Reading mutations in a minibinder against a manganese transport regulator

The starting design is a 64-residue minibinder with three strands and a helix, set against a mostly helical surface of the manganese transport regulator from Turicibacter.

Target: MKQANLTASEEDYIEMIYRLAQPNKIEIRVNELATSLNIKSSSVTKMIKKLNEKNLIIYERYGKIRLTNEGWKVAQYLYQRHHLIYQFLQEIGVQQDLLDETEKMEHTVGQETLQCLNKLIDFFIRFPQIREQFHQFKKRQ

Starting design: MKKYYFRASPYVTKQDENPYLVQLKDEDSNIVAVFYAKAKTKEEALSKAIKFFEENEDEVLSSQ

Backbone model:
């Protein structure tokens, strides 16, 4: 389910925190985040306060931060959204600027559409003969 | 009780060199969770995601 309304900057922070916490690193440091986002630590600290107030992260002693359960759900949604849209566009045959097109679309797509895309992609994986028929149909022009 | 399965796919982004996204799916193909994994192979990505899930199962499956 889509979480609360977030700015693009807030989304970027959540995505980066999640990325830095992989594979099993639950806590990250403010300095790591600032370096990875290529921004000043003072700006990171202000955003960390906002995300904490939204219950998306927990700010702990010694500059440690981690995602809450809600923050983790947001991060998973953001990564799932990007991935599903990329796979969909690739599957229907988009070749030109595929990544850029994905990034243009992802901010406008809602959860129901993503659930449907997931089902469609899985259907093609499970029924490769039907997938092949679709690709042959496209070539008839 | 419920059966889940993992599926790893390359995750394409401008920021990292071909990481993987590992999907945890239920029997009906609904996505339960996703895991971002930097890995050299699909198998490594799966291993990392499975380990994370085993160590954090409550958090991953929680409705909180």
């Amino acid at each position: 389910m889509k979480q609360a309304n977030l700015t693009a900057s807030e989304e970027d922070y959540i995505e980066m925190i999640y990325r830095l916490a992989q594979p099993n690193k639950i806590e990250i440091r403010v300095n790591e985040l600032a370096t990875s986002l290529n921004i000043k630590s003072s700006s990171v600290t202000k955003m960390i306060k906002k995300l904490n107030e939204k219950n998306l992260i927990i700010y702990e002693r010694y500059g440690k931060i981690r995602l809450t359960n809600e923050g983790w759900k947001v991060a998973q949604y953001l990564y799932q959204r990007h991935h599903l849209i990329y796979q969909f566009l690739q599957e229907i045959g988009v070749q030109q600027d595929l990544l850029d097109e994905t990034e243009k679309m992802e901010h406008t797509v809602g959860q129901e559409t993503l659930q449907c895309l997931n089902k469609l992609i899985d259907f093609f994986i499970r029924f490769p003969q039907i997938r092949e028929q679709f690709h042959q149909f496209k070539k008839r022009q | 009780m419920k059966k889940y399965y993992f599926r790893a796919s390359p995750y394409v982004t401008k920021q990292d060199e071909n990481p993987y996204l590992v999907q945890l799916k239920d029997e009906d193909s609904n996505i339960v969770a996703v895991f971002y994994a930097k890995a050299k192979t699909k198998e490594e990505a799966l291993s990392k995601a499975i380990k994370f899930f085993e160590e954090n199962e409550d958090e991953v499956l929680s409705s909180q």

Binder Tyr11, Leu21, Ile31 and Tyr36 rest on a target patch that includes Tyr18, Tyr79, Gln80, His83 and Leu84. Around it, binder Arg7 and Lys25 form salt bridges with target Asp122, Lys14 with target Asp100 and Glu103, and Asp16 with target Arg19. All structures and binding effects here are computed predictions, not measurements. Each candidate mutates the best binder so far, called the reference, which is initially the starting design.

1. Lys14Glu+Phe35Val+Glu55Met+Asn56Asp is predicted to weaken binding to the target. Binder Lys14, in a loop, loses both salt bridges, and its replacement puts a negative charge beside target Glu103. That repulsion is the likeliest cause, since the other three positions make little or no contact. The reference stays.

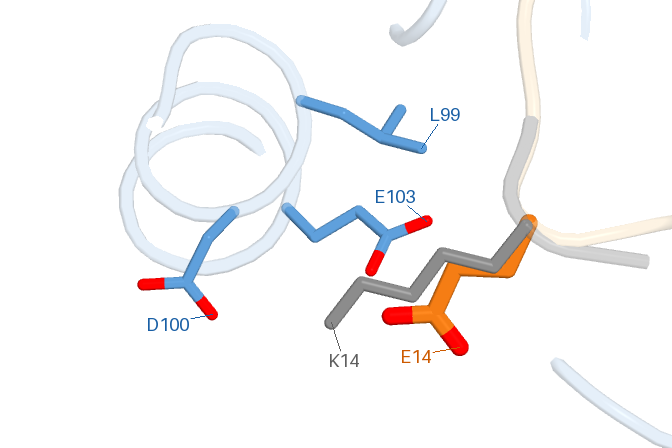
Lys14Glu near target Leu99, Asp100 and Glu103, with the old side chain gray, the new one orange and target residues blue. Throughout, dashed lines are the polar contacts of just the one model drawn; only those that persist from model to model count as bonds in the text.

2. If the binder is edited by Ser9Thr+Gln15Met+Asp16Glu+Ile31Val, it is expected to bind less strongly. Binder Thr9 gains a hydrogen bond to target His83, but positions 15 and 16 largely let go of target Arg19. Valine at 31, one carbon shorter than isoleucine, keeps target Gln80 while losing Leu84 and Asn118. These losses seem to outweigh the gain, and the candidate is dropped.

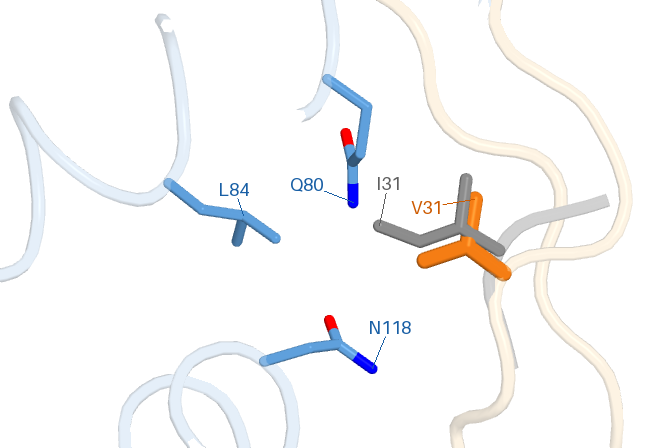
Ile31Val beside target Gln80, Leu84 and Asn118.

3. If Pro10Ile+Asn30Gln+Ala33Leu+Lys51His is applied, predicted binding goes down sharply. The candidate has no reliable placement on the target, so its contacts cannot be read. In the reference, which stays, binder Asn30 hydrogen-bonds to target Lys119 and Ala33 just brushes target Gln76. Larger side chains may fit poorly there, but this is conjecture.

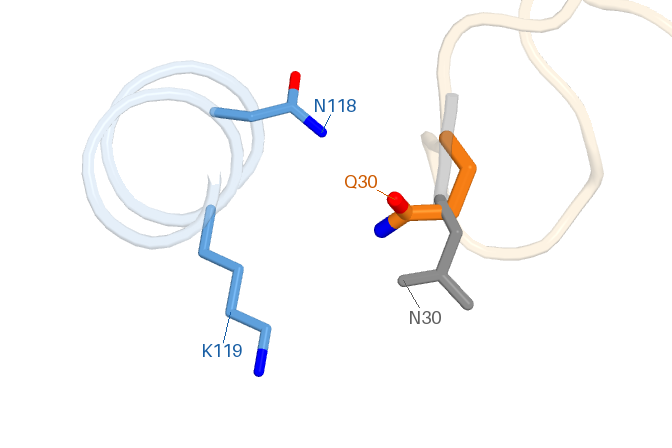
Asn30Gln with target Asn118 and Lys119.

4. Thr13Gly leaves predicted binding essentially unchanged. This loop threonine only grazes target Arg19 and Leu99, and glycine grazes His82 and Leu99. Binder Lys14 loses its contacts with target Leu99 and Asp100, while binder Tyr36 picks up target Gln22. The threonine side chain appears dispensable, but the mutation is not adopted.

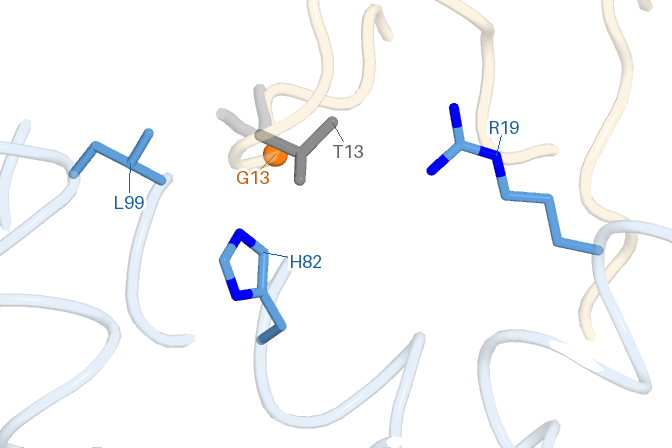
Thr13Gly near target Arg19, His82 and Leu99.

5. Edited by Asp16Ile+Leu21Phe+Lys38Asn+Lys51Arg, the binder is predicted to bind far less strongly. Isoleucine cannot replace the salt bridge from binder Asp16 to target Arg19. On the second strand, Phe21 retains target Tyr79 and His83 and adds Gln80, though a bulkier ring can touch more while fitting less well. Either change could be responsible, and the reference stands.

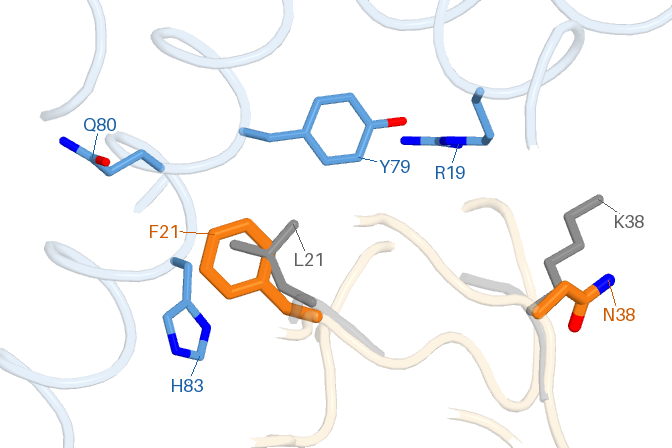
Leu21Phe+Lys38Asn with target Arg19, Tyr79, Gln80 and His83.

6. With Pro10Leu+Tyr11His+Lys25Phe+Lys38Tyr, computed binding falls steeply. Binder His11 keeps the tyrosine's packing partners and adds a hydrogen bond to target His83, while Tyr38 reaches target Gln22 and Pro23. However, position 25 gives up its bonds to target Asn118 and Asp122, and unmutated binder Asp16, Leu21 and Val34 lose contacts with target Arg19, Tyr79 and Tyr18, respectively. Such scattered losses suggest a shift in how the binder sits. Nothing carries forward.

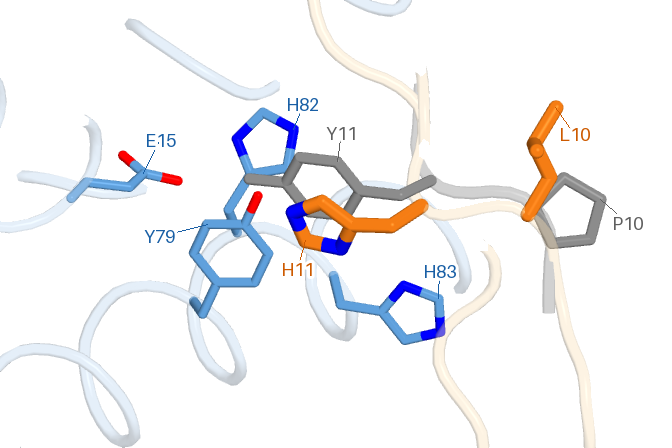
Pro10Leu+Tyr11His near target Tyr79, His82 and His83.

7. Tyr11Phe+Ser29Arg+Lys51Leu+Ser62Ala weakens modelled binding. Binder Phe11 packs as the tyrosine does, and positions 51 and 62 lie outside the interface. Suspicion therefore falls on loop position 29, where arginine loses serine's hydrogen bond to target Asp122 and brings a positive charge close to target Arg126. The reference is retained.

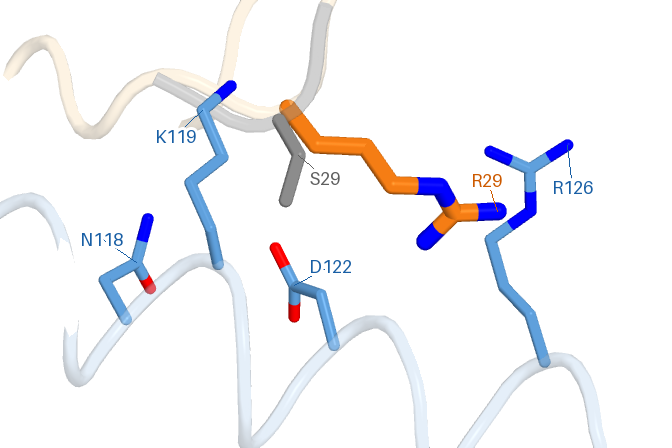
Ser29Arg among target Asn118, Lys119, Asp122 and Arg126.

8. If the binder carries Val12Ile+Lys14Leu+Lys51Ile+Gln64Asn, it is expected to bind less strongly. Binder Ile12 keeps the backbone hydrogen bond to target His82 and the packing on Tyr86, but loses Leu99. Leu14 still touches target Leu99 but has no charge to offer Asp100 or Glu103. Together with candidate 1, this suggests that the acidic patch prefers a positive partner. The candidate is set aside.

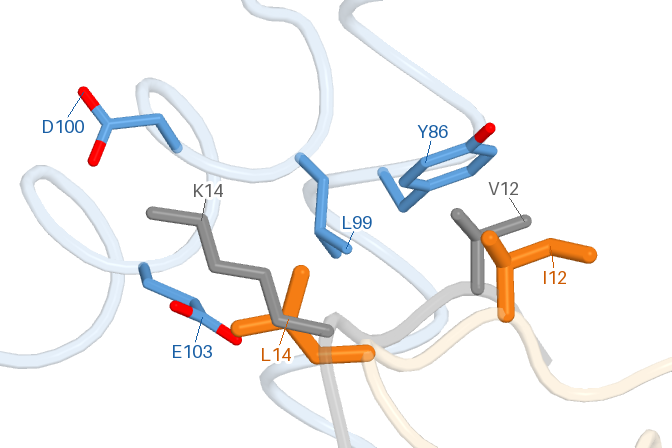
Val12Ile+Lys14Leu with target Tyr86, Leu99, Asp100 and Glu103.

9. Applying Ser9His+Leu21Gly+Asn30Leu+Val34Trp sends predicted binding far down. No dependable bound arrangement emerges, so the reference stays and supplies the only clues. Glycine removes the side chain that lies on target Tyr79 and His83, and leucine cannot reproduce the hydrogen bond from binder Asn30 to target Lys119. Tryptophan may also crowd the spot where the third strand's backbone bonds to target Tyr18 and Gln76.

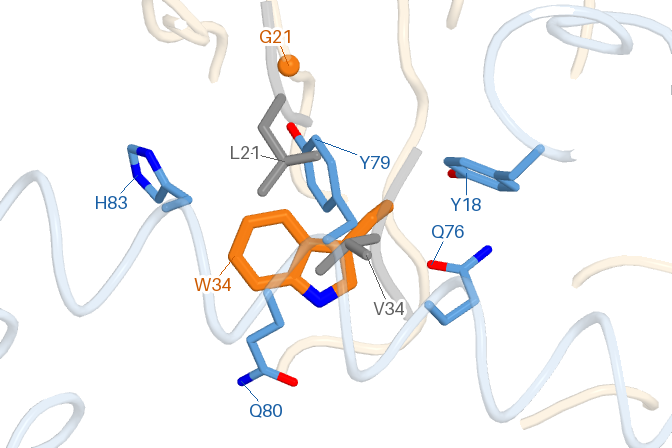
Leu21Gly+Val34Trp with target Tyr18, Gln76, Tyr79, Gln80 and His83.

10. Thr13Val+Ala33Leu+Val34Phe+Ser63Thr is predicted to weaken binding greatly. Again the binder's position is too uncertain to interpret. This candidate shares Ala33Leu with candidate 3 and a large ring at 34 with candidate 9. Backbone hydrogen bonds require a close approach, so extra bulk near target Gln76 plausibly holds the strand away, although neither mutation is tested alone. The reference remains.

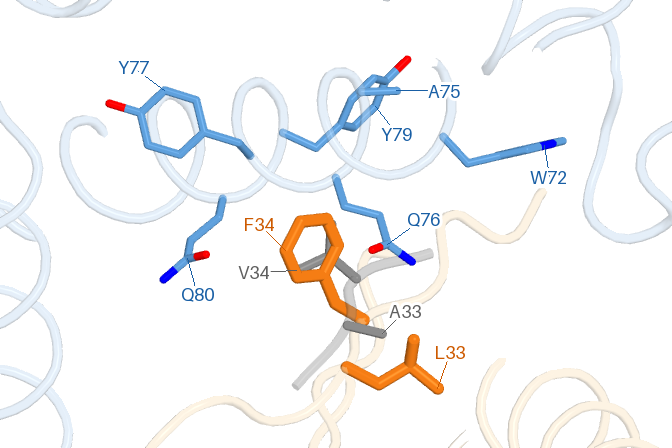
Ala33Leu+Val34Phe near target Trp72, Gln76, Tyr79 and Gln80.

11. If the binder is edited by Gln15Ile, it is expected to bind about as strongly. Isoleucine loses the hydrogen bond to target Arg19 but still packs against that residue, and binder Asp16 now packs there too. Arginine's long hydrocarbon stem can accept a nonpolar neighbor, which may explain the tolerance. The reference keeps its glutamine.

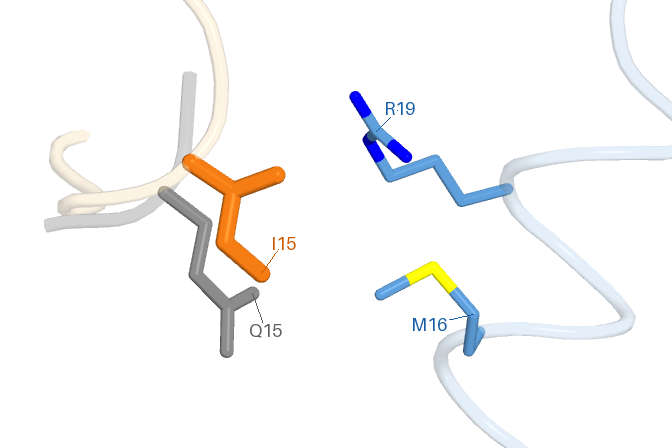
Gln15Ile beside target Met16 and Arg19.

12. If Gln64Arg is applied, computed binding stays roughly flat. The binder's last residue goes from having no consistent contact to skimming target Lys73. An exposed chain end probably accommodates the added charge easily, and the reference is unchanged.

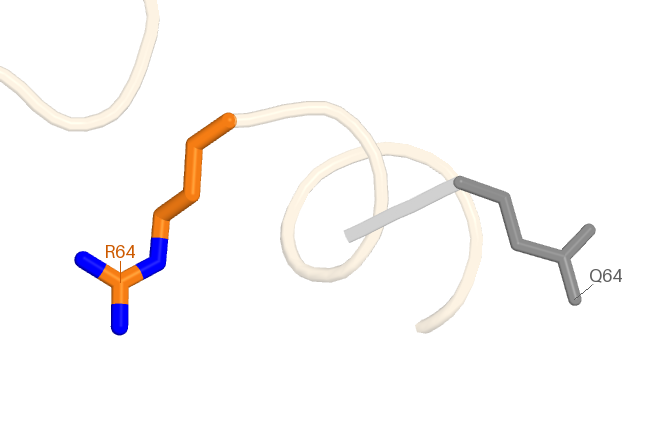
Gln64Arg, with the old binder laid onto the new pose and no target residue close enough to draw.

13. Lys25Asp+Asp28Gly+Ile31Arg+Lys48Arg weakens predicted binding. Binder positions 25 and 28 lose their bonds to target Asn118, Lys119 and Asp122, and Arg31 fails to reproduce isoleucine's packing on target Gln80, Leu84 and Asn118. Binder Arg7 and Ser29 lose contacts too. This whole side of the interface seems to loosen, with no single mutation identifiable as the cause, and the candidate is discarded.

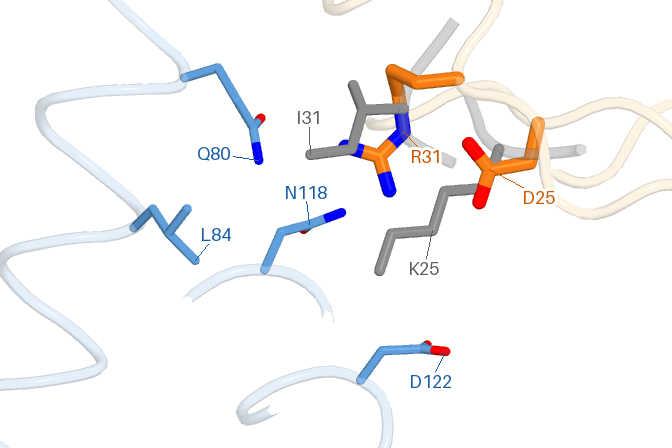
Lys25Asp+Ile31Arg with target Gln80, Leu84, Asn118 and Asp122.

14. Edited by Ser9Gly+Thr13Gly+Lys25Leu+Glu59Phe, the binder is predicted to bind more strongly. On its helix, Phe59 packs against target Trp72, where glutamate makes no lasting contact. Leu25 gives up the bonds to target Asn118 and Asp122, but binder Arg7 gains a hydrogen bond to Asn118, perhaps compensating. Both glycines touch the target only lightly. The aromatic pairing is an appealing explanation, though it is not isolated. All four mutations enter the new reference.

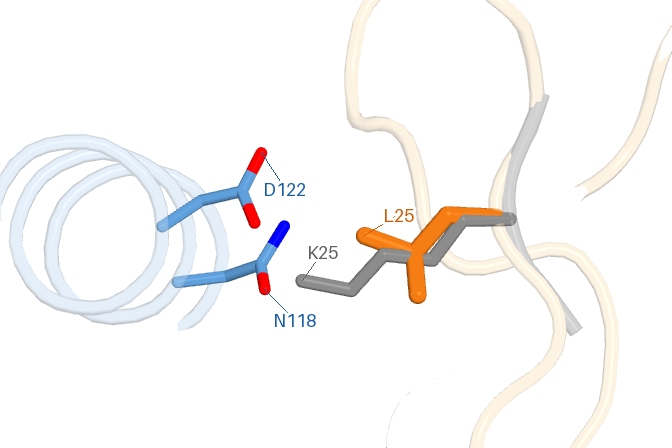
Lys25Leu beside target Asn118 and Asp122.

15. With Gly9Ser+Gly13Phe+Ser29Phe+Asn30Asp, modelled binding drops sharply. Binder Asp30 gains a salt bridge to target Lys119, and Phe13 packs on target Arg19. Phe29, however, trades serine's hydrogen bonds to target Asn118 and Asp122 for packing on Arg126, and binder Arg7 loses Asn118 as well. As in candidate 7, a large residue at 29 seems to disturb a polar network. The reference holds.

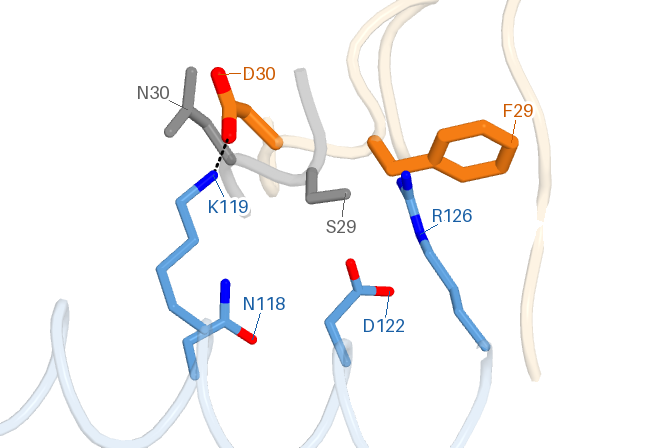
Ser29Phe+Asn30Asp among target Asn118, Lys119, Asp122 and Arg126.

16. Val12Leu+Leu21Glu+Val32Ala+Gln64Ala is expected to weaken binding severely. No trustworthy complex is obtained. Glutamate at 21 would put a charge where leucine lies against the rings of target Tyr79 and His83, and burying an unpaired charge is costly. Leucine at 12 might also disturb the loop's fit against target His82 and Tyr86. The candidate is dropped.

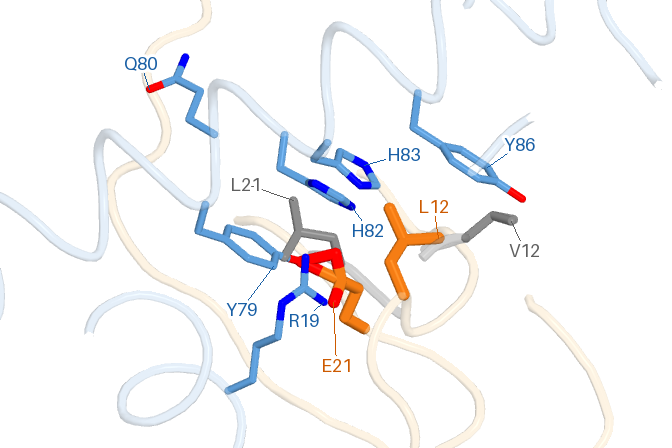
Val12Leu+Leu21Glu near target Tyr79, His82, His83 and Tyr86.

17. If the binder is edited by Pro19Ala, it is predicted to bind more strongly. Neither residue makes steady contact with the target, so the effect appears indirect. Binder Tyr5 gains hydrogen bonds to target Asp122 and Arg126, and binder Phe52 now packs on target Trp72, while binder Gln15 loses its hydrogen bond to target Arg19. Proline restricts the backbone and lacks an amide hydrogen, so replacing it may let the second strand settle differently. This candidate becomes the reference.

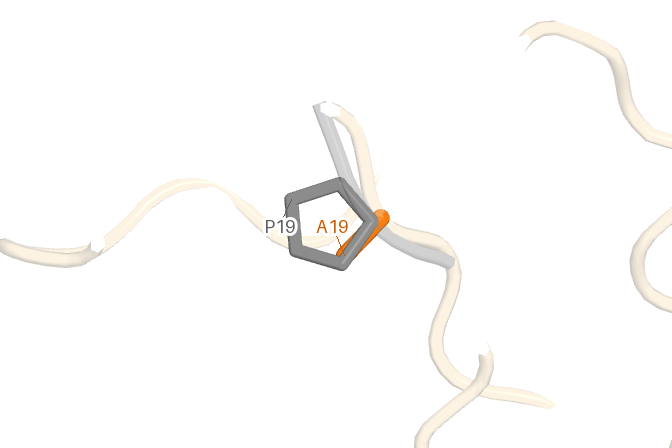
Pro19Ala, with no target residue close enough to draw.

18. If Tyr5Leu+Gln15Gly+Leu21Ile+Glu27Lys is applied, computed binding goes down steeply. Binder Leu5 loses the tyrosine's hold on target Asp122 and Arg126, and Gly15 leaves target Arg19. Ile21 keeps the same partners, but binder Tyr11, Ser29 and Val34 each lose a packing contact. The cost is probably shared, and the reference stays.

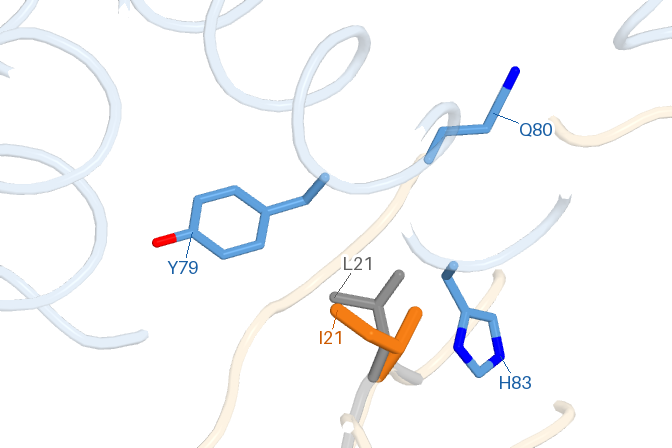
Leu21Ile against target Tyr79, Gln80 and His83.

The best design overall is candidate 17, which carries Ser9Gly+Thr13Gly+Pro19Ala+Lys25Leu+Glu59Phe. It is predicted to bind far more strongly than the starting design, and its interface is modelled with confidence.

Final design: MKKYYFRAGPYVGKQDENAYLVQLLDEDSNIVAVFYAKAKTKEEALSKAIKFFEENEDFVLSSQ

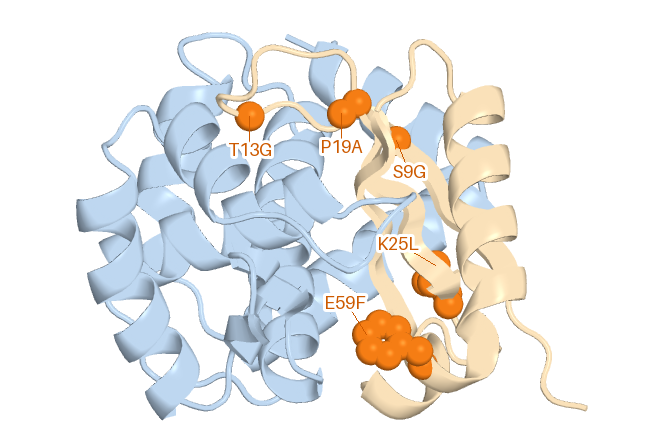
The whole final complex, with the target pale blue, the binder pale orange and side chains that differ from the start as orange spheres.

The predictions favor a binder that covers the target's central patch with well-fitted nonpolar and aromatic side chains. Binder Tyr11 and Leu21 lie on target Tyr79 and His83, Ile31 on target Gln80 and Leu84, and Tyr36 on target Tyr18 and Tyr79. Compact residues at binder positions 12, 33 and 34 appear to suit the backbone bonds to target His82, Tyr18 and Gln76. Target Trp72 takes aromatic partners, here binder Phe52 and Phe59.

At the edges, the favored designs match polar groups. Binder Tyr5, Arg7 and the small Ser29 converge on target Asp122, binder Asp28 and Asn30 hydrogen-bond to target Lys119, and a positive residue at 14 faces target Glu103. Away from the contact surface, alanine is preferred to proline at binder position 19, the only gain traced to a single mutation.

What to avoid is less certain, because it comes from combined mutations. On the binder, the predictions argue against removing or reversing the charge at 14, adding bulk at 29, 33 or 34, and replacing Leu21 or Ile31, especially with charged residues.